The target is a putative pterin-4-alpha-carbinolamine dehydratase from Ulvibacterium.

Target sequence, possibly one domain of the protein: MEKLSERTITERLEKFERWQYKDGAIEANFTFKDFREAFSMMTHIAFECEAHNHHPDWTNVYNSLKIRLNTHDAGGVTEKDFQLAHSIEEIIL

Starting nanobody binder, numbered sequentially rather than by an antibody scheme: QVQLQESGGGLVQAGGSLRLSCAASGRTDSIDAMGWFRQAPGTEREFVAAILWFDGSTYYADSVKGRFTISIDKAKNTVYLQMNSLKPEDTAVYYCAALSFDAYGGFEAYWGQGTQVTVSS

The two are predicted to dock like this:
Amino acid sequence: MEKLSERTITERLEKFERWQYKDGAIEANFTFKDFREAFSMMTHIAFECEAHNHHPDWTNVYNSLKIRLNTHDAGGVTEKDFQLAHSIEEIIL
Amino acid sequence: QVQLQESGGGLVQAGGSLRLSCAASGRTDSIDAMGWFRQAPGTEREFVAAILWFDGSTYYADSVKGRFTISIDKAKNTVYLQMNSLKPEDTAVYYCAALSFDAYGGFEAYWGQGTQVTVSS
């Protein structure tokens, strides 16, 4: 799996309006009604991560979830990161 | 560790119903959610349904919404998948899964051995 160029990342992000390229990862922030909803979404996403065999670096504070995706072995953002971002959006949005 | 054992698979005609069961044993007090995945020959494993231990909230793949129902019996540490209006494309090995979060947002998934469901036309 090869890392994508910044140009390619920028082009792909045109379809992912909630995500931005930041510090070697694509990143999005989601705010939910409460912790219960945030935890429910994290649980669903975790099962999808297992299906993709690909895992986020994420932070949950109460009703807020920040998700960062990159591919450590490639040293940057790859197609796996966008595939998982798509799946995450289908769960949340 | 959590061990999972599926049961209830079999052969059924299209339009029919089956109920799958998955019993959890071991460190079951650490389970935060349970769910079902399926895998047909030549395909990748796909999400089917999940249920939260915490509040019983449920999630379903679009392909099974309205036909499948996931439920739990907490006293028995068992999750069920009621499958109605079965179609040939539902033919797959169905895997039970359990999910456990740690205090830092990390998580671990546990998998059963699978149970075969075959829907004939």

All structures and mutation effects described here are computed predictions, not measurements.

## Variant 1

The p.Asp55Glu and p.Phe101Thr mutant should bind the target far less avidly than the baseline, here the starting design. In the baseline, Asp55 in CDR2 forms a salt bridge with target Arg36, while Phe101 in CDR3 lies against target Phe39, Thr43 and Ala46. The mutant has no reliable modelled placement. Glutamate lengthens the acidic side chain and threonine gives up a hydrophobic ring, and either could be responsible.

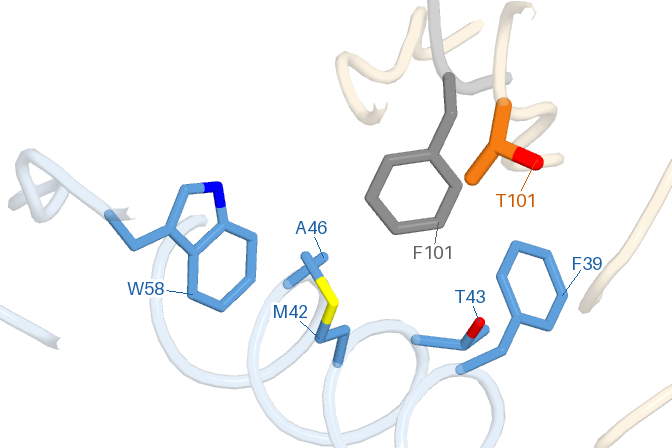
Binder p.Phe101Thr near target Phe39, Thr43 and Ala46, with the old side chain gray, the new one orange and target residues blue. Only one of the repeated predictions is pictured each time, with dashes for its possible hydrogen bonds; the discussion ignores those that don't recur across predictions.

## Variant 2

The predicted annotation for p.Asp32Trp with p.Phe107Tyr is affinity-reducing. Baseline Asp32 in CDR1 meets target Phe39, and Phe107 in CDR3 covers target Ala46, Cys49, Glu50, His55 and Trp58. The variant's position on the target is uncertain, leaving open whether the bulky tryptophan or the added hydroxyl is at fault.

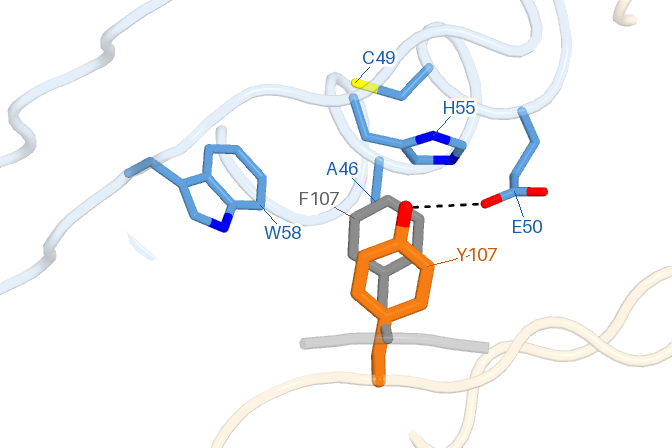
Binder p.Phe107Tyr with target Ala46, Cys49, Glu50, His55 and Trp58.

## Variant 3

The p.Phe107Trp variant's predicted affinity rises above the baseline. Like phenylalanine, tryptophan contacts target Ala46, Cys49, His55 and Trp58, but it also reaches Pro56 and hydrogen-bonds to Glu50. The indole probably suits this junction of helix, loop and strand because it combines a broad face with a hydrogen-bond donor. This variant becomes the baseline.

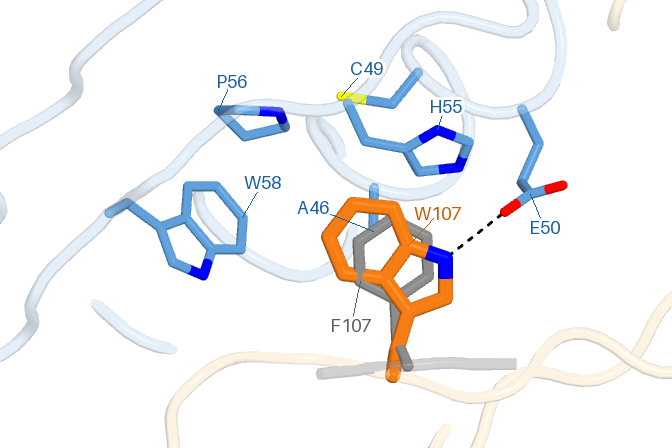
Binder p.Phe107Trp with target Ala46, Cys49, Glu50, His55, Pro56 and Trp58.

## Variant 4

The p.Phe54Met mutant should bind about as avidly as the baseline. At this CDR2 position, both side chains rest against target Arg36 and Phe39, suggesting that an aromatic ring is dispensable. The baseline keeps Phe54.

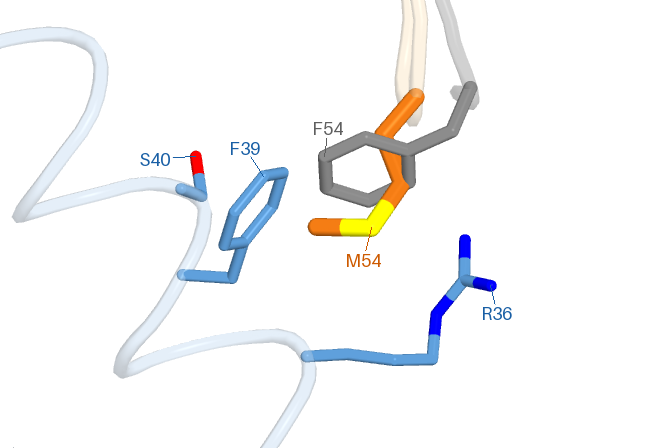
Binder p.Phe54Met beside target Arg36, Phe39 and Ser40.

## Variant 5

Together, p.Tyr59Leu and p.Phe101Ile are annotated as affinity-reducing in the prediction. Tyr59 in CDR2 hydrogen-bonds to target Ser40 and leans on His44, whereas leucine, lacking a polar group, only grazes Ser40. Binder Ile101 retains target Phe39 but loses Thr43 and Ala46. Both losses may contribute, and neither mutation is kept.

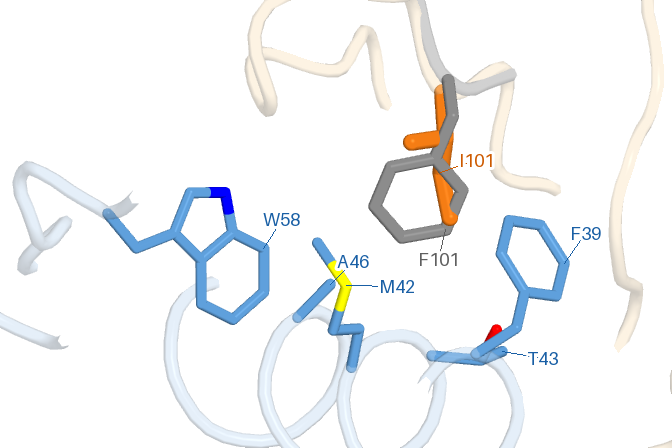
Binder p.Phe101Ile near target Phe39, Thr43 and Ala46.

## Variant 6

With p.Leu52Trp and p.Leu99Asn, predicted affinity sinks far below the baseline. Leu52 in CDR2 normally sits against target Ser40 and Thr43, and Leu99 in CDR3 against target Ala46 and Phe47. No dependable complex emerges. Tryptophan may crowd the target helix, or asparagine may be too polar for the hydrophobic patch.

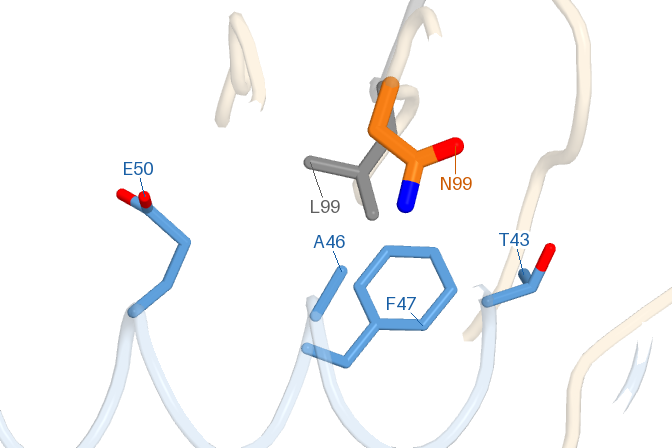
Binder p.Leu99Asn near target Thr43, Ala46, Phe47 and Glu50.

## Variant 7

The p.Tyr59His mutant should bind much as the baseline does. Tyrosine hydrogen-bonds to target Ser40 and contacts His44. Histidine lies against both and hydrogen-bonds to both, including the Ser40 backbone. The added bonds bring no clear gain, but a polar ring of either kind appears adequate. The baseline retains Tyr59.

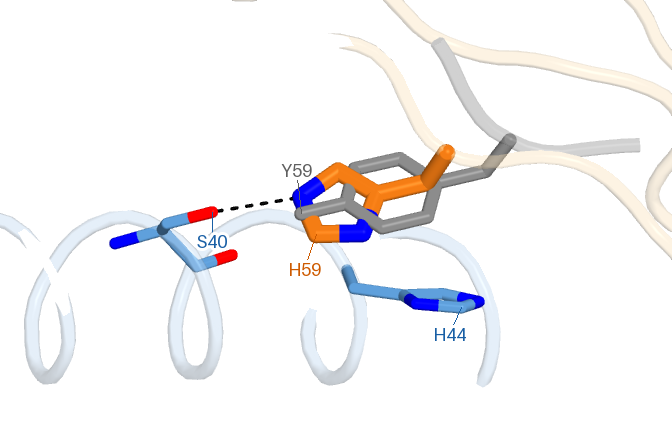
Binder p.Tyr59His with target Ser40 and His44.

## Variant 8

For p.Asp32Phe with p.Tyr59Gln, the computed annotation is affinity-reducing. Binder Phe32 adds target Thr43 to the existing Phe39 contact, but Gln59 loses the hydrogen bond to target Ser40 and only brushes His44. In CDR3, Phe101 loses target Thr43 and Ala46, and Gly105 loses its backbone hydrogen bond to target Trp58. One possibility is that the new ring displaces Phe101, although the two mutations cannot be judged separately.

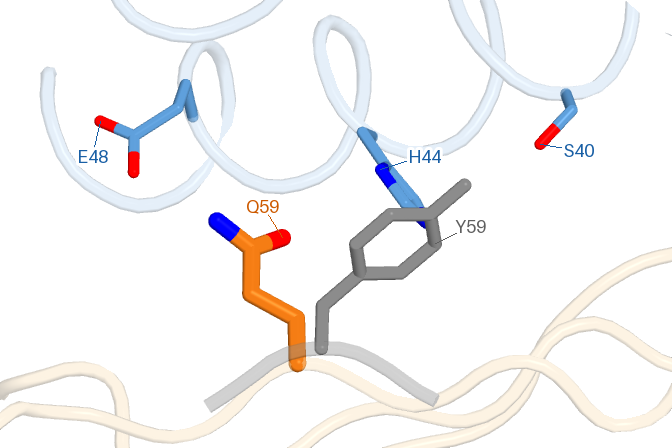
Binder p.Tyr59Gln near target Ser40, His44 and Glu48.

## Variant 9

The p.Trp107Leu variant's modelled affinity falls far below the baseline. Tryptophan spans the target surface from Ala46 to Trp58 and hydrogen-bonds to Glu50, while the leucine variant cannot be placed with confidence. Hydrophobicity alone therefore seems insufficient, and the site probably needs a broad ring.

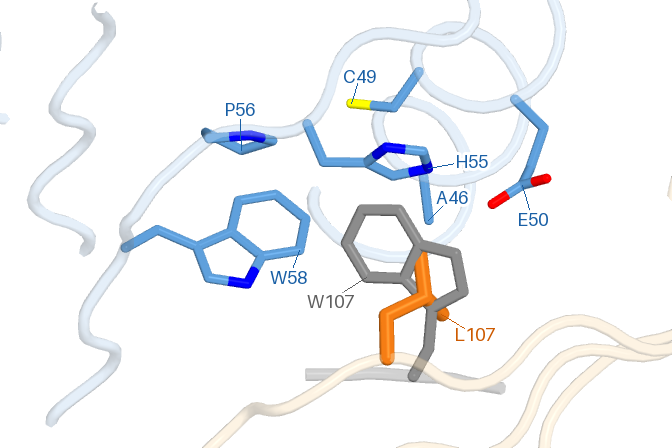
Binder p.Trp107Leu with target Ala46, Cys49, Glu50, His55, Pro56 and Trp58.

## Variant 10

The p.Ser57Ile and p.Gly106Asn mutant should bind more avidly than the baseline. Ile57 in CDR2 only skims target Ser40, as serine does. Asn106 in CDR3 makes marginal contact with target Trp58, where glycine has no persistent partner. These contacts do not explain the gain, and neither mutation can be credited alone. Both enter the baseline.

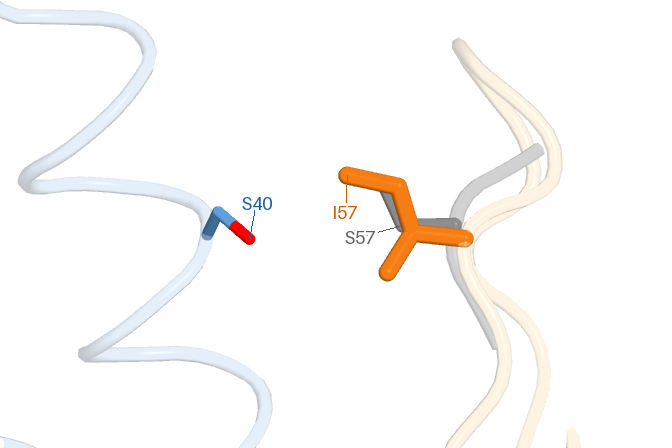
Binder p.Ser57Ile beside target Ser40.

## Variant 11

The predicted annotation for p.Ala33Thr with p.Gly105Leu is strongly affinity-reducing. In CDR1, Thr33 keeps alanine's contact with target Phe47 and adds Thr43. Binder Leu105 preserves the backbone hydrogen bond to target Trp58 and adds contacts with Phe39, Met42 and Asn60. The extra contacts do not account for the decline, though either branched side chain might fit awkwardly. The pair is discarded.

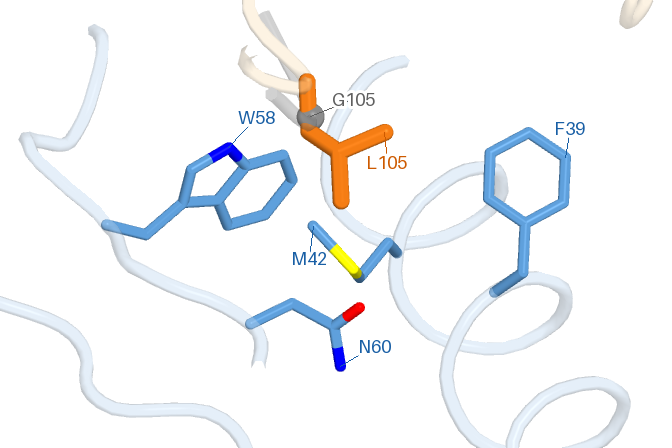
Binder p.Gly105Leu with target Phe39, Met42, Trp58 and Asn60.

## Variant 12

The p.Gly35Trp variant's affinity probably drops far below the baseline. Gly35, at the end of CDR1, makes only glancing contact with target Phe47, and the tryptophan variant has no credible modelled arrangement. Because binder Ala33, Phe37 and Leu99 already surround that target ring, an indole likely has no room.

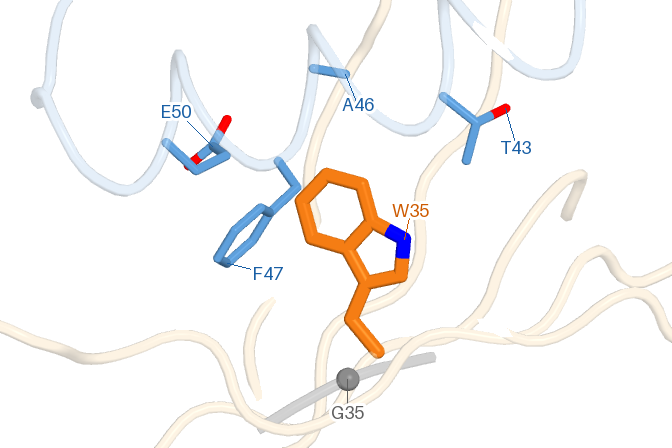
Binder p.Gly35Trp near target Thr43, Ala46, Phe47 and Glu50.

## Variant 13

The p.Leu52Tyr and p.Phe54Tyr mutant should bind less avidly than the baseline. Binder Tyr52 trades leucine's contacts with target Ser40 and Thr43 for one with Phe39, and binder Ala33 now meets target Thr43. Residue 54 of the binder has only faint contact with target Arg36 before and after. The altered fit at position 52 is the likelier cause, though it is not isolated.

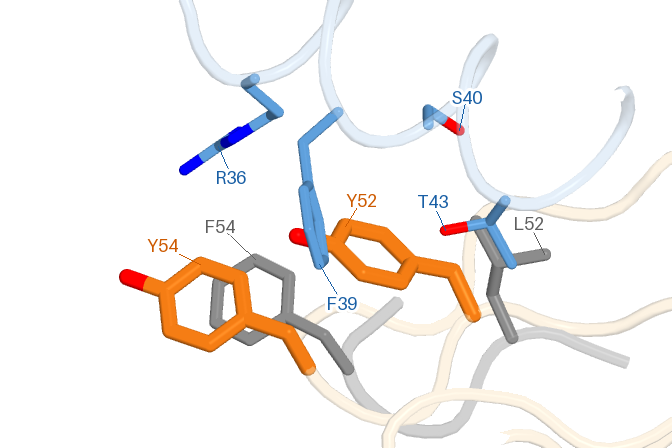
Binder p.Leu52Tyr and p.Phe54Tyr with target Arg36, Phe39, Ser40 and Thr43.

## Variant 14

In combination, p.Leu99Val and p.Trp107Thr are predicted to be strongly affinity-reducing. The complex becomes too uncertain to assign contacts. Valine may fall short of target Ala46 and Phe47, while threonine offers little of the surface that tryptophan lays against target Cys49, His55, Pro56 and Trp58.

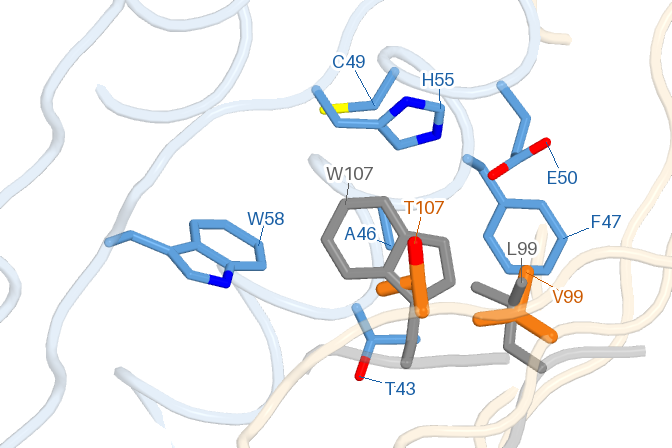
Binder p.Trp107Thr and p.Leu99Val near target Ala46, Phe47, Cys49, Glu50, His55 and Trp58.

## Variant 15

The p.Leu99Arg variant's predicted affinity sinks far below the baseline. Leucine's contacts with target Ala46 and Phe47 give way to an unresolved binding arrangement. Although target Glu50 is nearby, a long, charged side chain probably cannot settle into this nonpolar site.

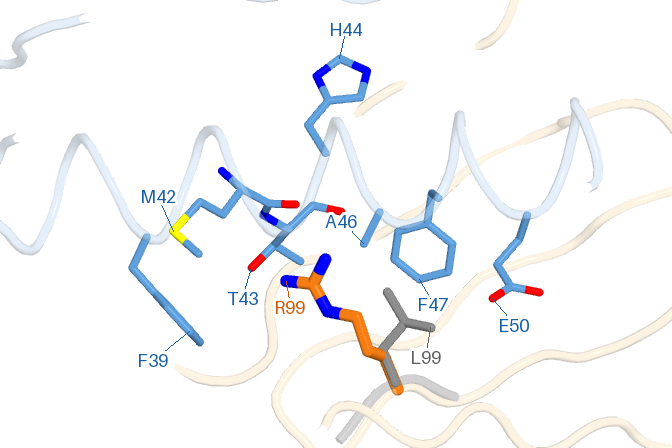
Binder p.Leu99Arg laid onto the earlier design's pose, near target Ala46, Phe47 and Glu50.

## Variant 16

The p.Phe54Ser and p.Gly105Met mutant should bind more avidly than the baseline. Binder Ser54 gives up an already marginal contact with target Arg36. Met105 keeps the backbone hydrogen bond to target Trp58 and adds a side chain against target Phe39 and Met42. Flexible, unbranched methionine may fit this hydrophobic patch better than the leucine of variant 11, but the accompanying mutations differ, so credit remains uncertain. Both mutations join the baseline.

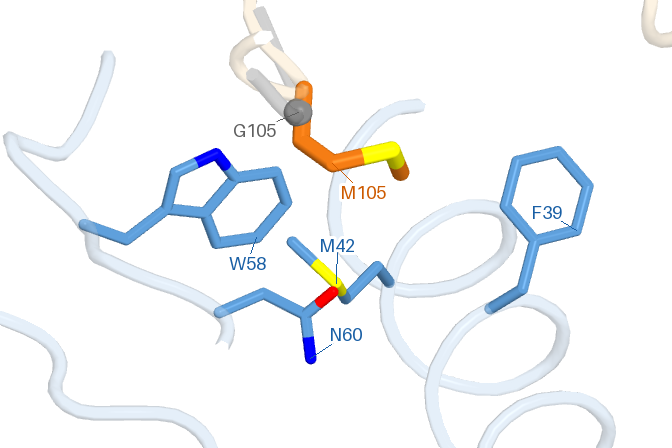
Binder p.Gly105Met with target Phe39, Met42, Trp58 and Asn60.

## Variant 17

The computed annotation for p.Tyr59Ser with p.Trp107Asp is strongly affinity-reducing, and no trustworthy complex is obtained. Serine is probably too short to reproduce tyrosine's contacts with target Ser40 and His44. Aspartate removes the large ring and replaces the hydrogen-bond donor facing target Glu50 with a potentially repulsive negative charge.

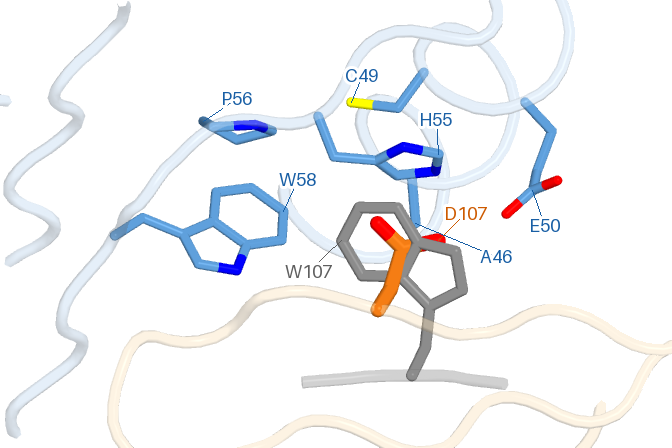
Binder p.Trp107Asp with target Ala46, Cys49, Glu50, His55, Pro56 and Trp58.

## Variant 18

With p.Ala97Arg and p.Leu99Asp, affinity probably falls far below the baseline. Ala97, at the base of CDR3, lies at the edge of target Phe47, and Leu99 covers target Ala46 and Phe47. The variant's orientation is unresolved. Both mutations bring charge to a hydrophobic patch, where burial would likely be costly.

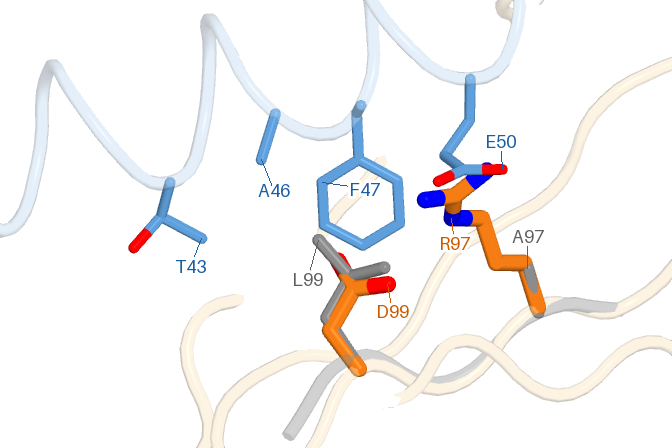
Binder p.Leu99Asp and p.Ala97Arg laid onto the earlier design's pose, near target Ala46, Phe47 and Glu50.

## Variant 19

The p.Tyr59Pro and p.Leu99Met mutant should bind less avidly than the baseline. Binder Met99 preserves leucine's contacts with target Ala46 and Phe47. Pro59 still meets target His44 but loses all of tyrosine's interactions with Ser40. Binder Asp55 gains a hydrogen bond to target Ser40 and loses its salt bridge with Arg36. This CDR2 rearrangement points toward the proline, without clearing the methionine. Neither is retained.

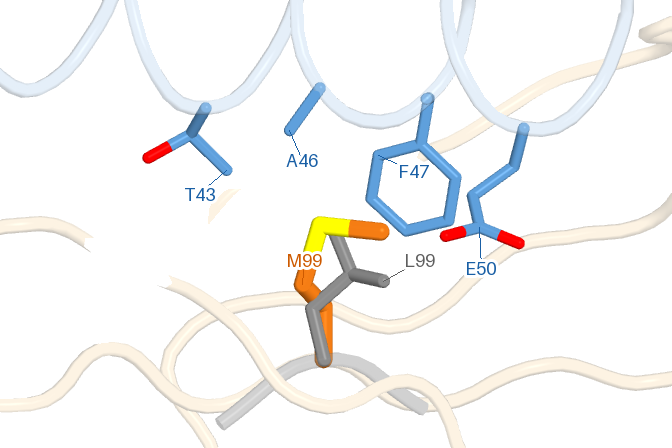
Binder p.Leu99Met near target Thr43, Ala46, Phe47 and Glu50.

## Final design

Variant 16 is the best design overall, carrying p.Phe54Ser, p.Ser57Ile, p.Gly105Met, p.Gly106Asn and p.Phe107Trp. Its interface is modelled with confidence, and its predicted binding is far stronger than that of the starting design.

Final sequence: QVQLQESGGGLVQAGGSLRLSCAASGRTDSIDAMGWFRQAPGTEREFVAAILWSDGITYYADSVKGRFTISIDKAKNTVYLQMNSLKPEDTAVYYCAALSFDAYMNWEAYWGQGTQVTVSS

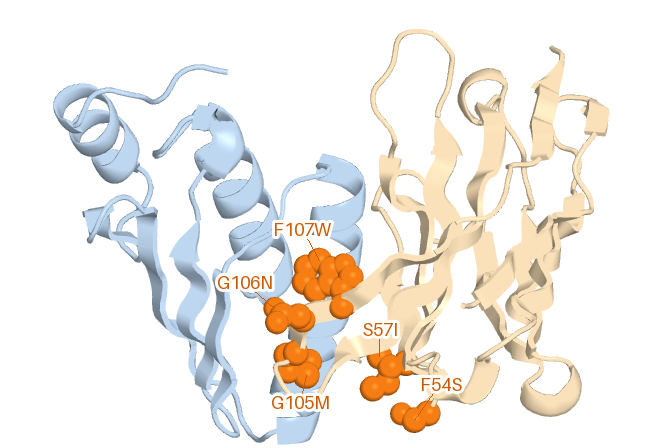
The final complex, with the target pale blue, the binder pale orange and side chains that differ from the start shown as orange spheres.

## What the predictions favor

The predictions favor a binder that covers the target's helical face from Arg36 to Ala51 and extends CDR3 toward His55, Pro56 and Trp58. The clearest preference is for tryptophan at binder position 107, providing a broad ring and a hydrogen bond to target Glu50. Nearby, they favor Phe101 against target Phe39, Thr43 and Ala46, and Met105 against target Phe39 and Met42 with its backbone bonded to Trp58, although these positions change only in paired mutations.

Around target Ala46 and Phe47, the preference is for nonpolar side chains of modest size, with leucine at binder position 99, alanine at 33 and 97, and glycine at 35. Binder framework residues Phe37 and Phe47 complete the cover over target Phe47, while framework Arg45 and Trp111 meet target Glu50.

In CDR2, the favored arrangement has Leu52 against the helix, Asp55 paired with target Arg36, and a polar ring, tyrosine or histidine, at position 59 facing target Ser40 and His44. Binder position 54 appears tolerant, and Ile57 and Asn106 are supported only as a pair.

The predictions argue against shrinking binder residue 107, charging residue 99 or placing a bulky ring at 35. On weaker, paired evidence, they also disfavor aromatic residues at 32 and 52 and loss of the polar ring at 59. Additional contacts alone do not ensure higher predicted affinity.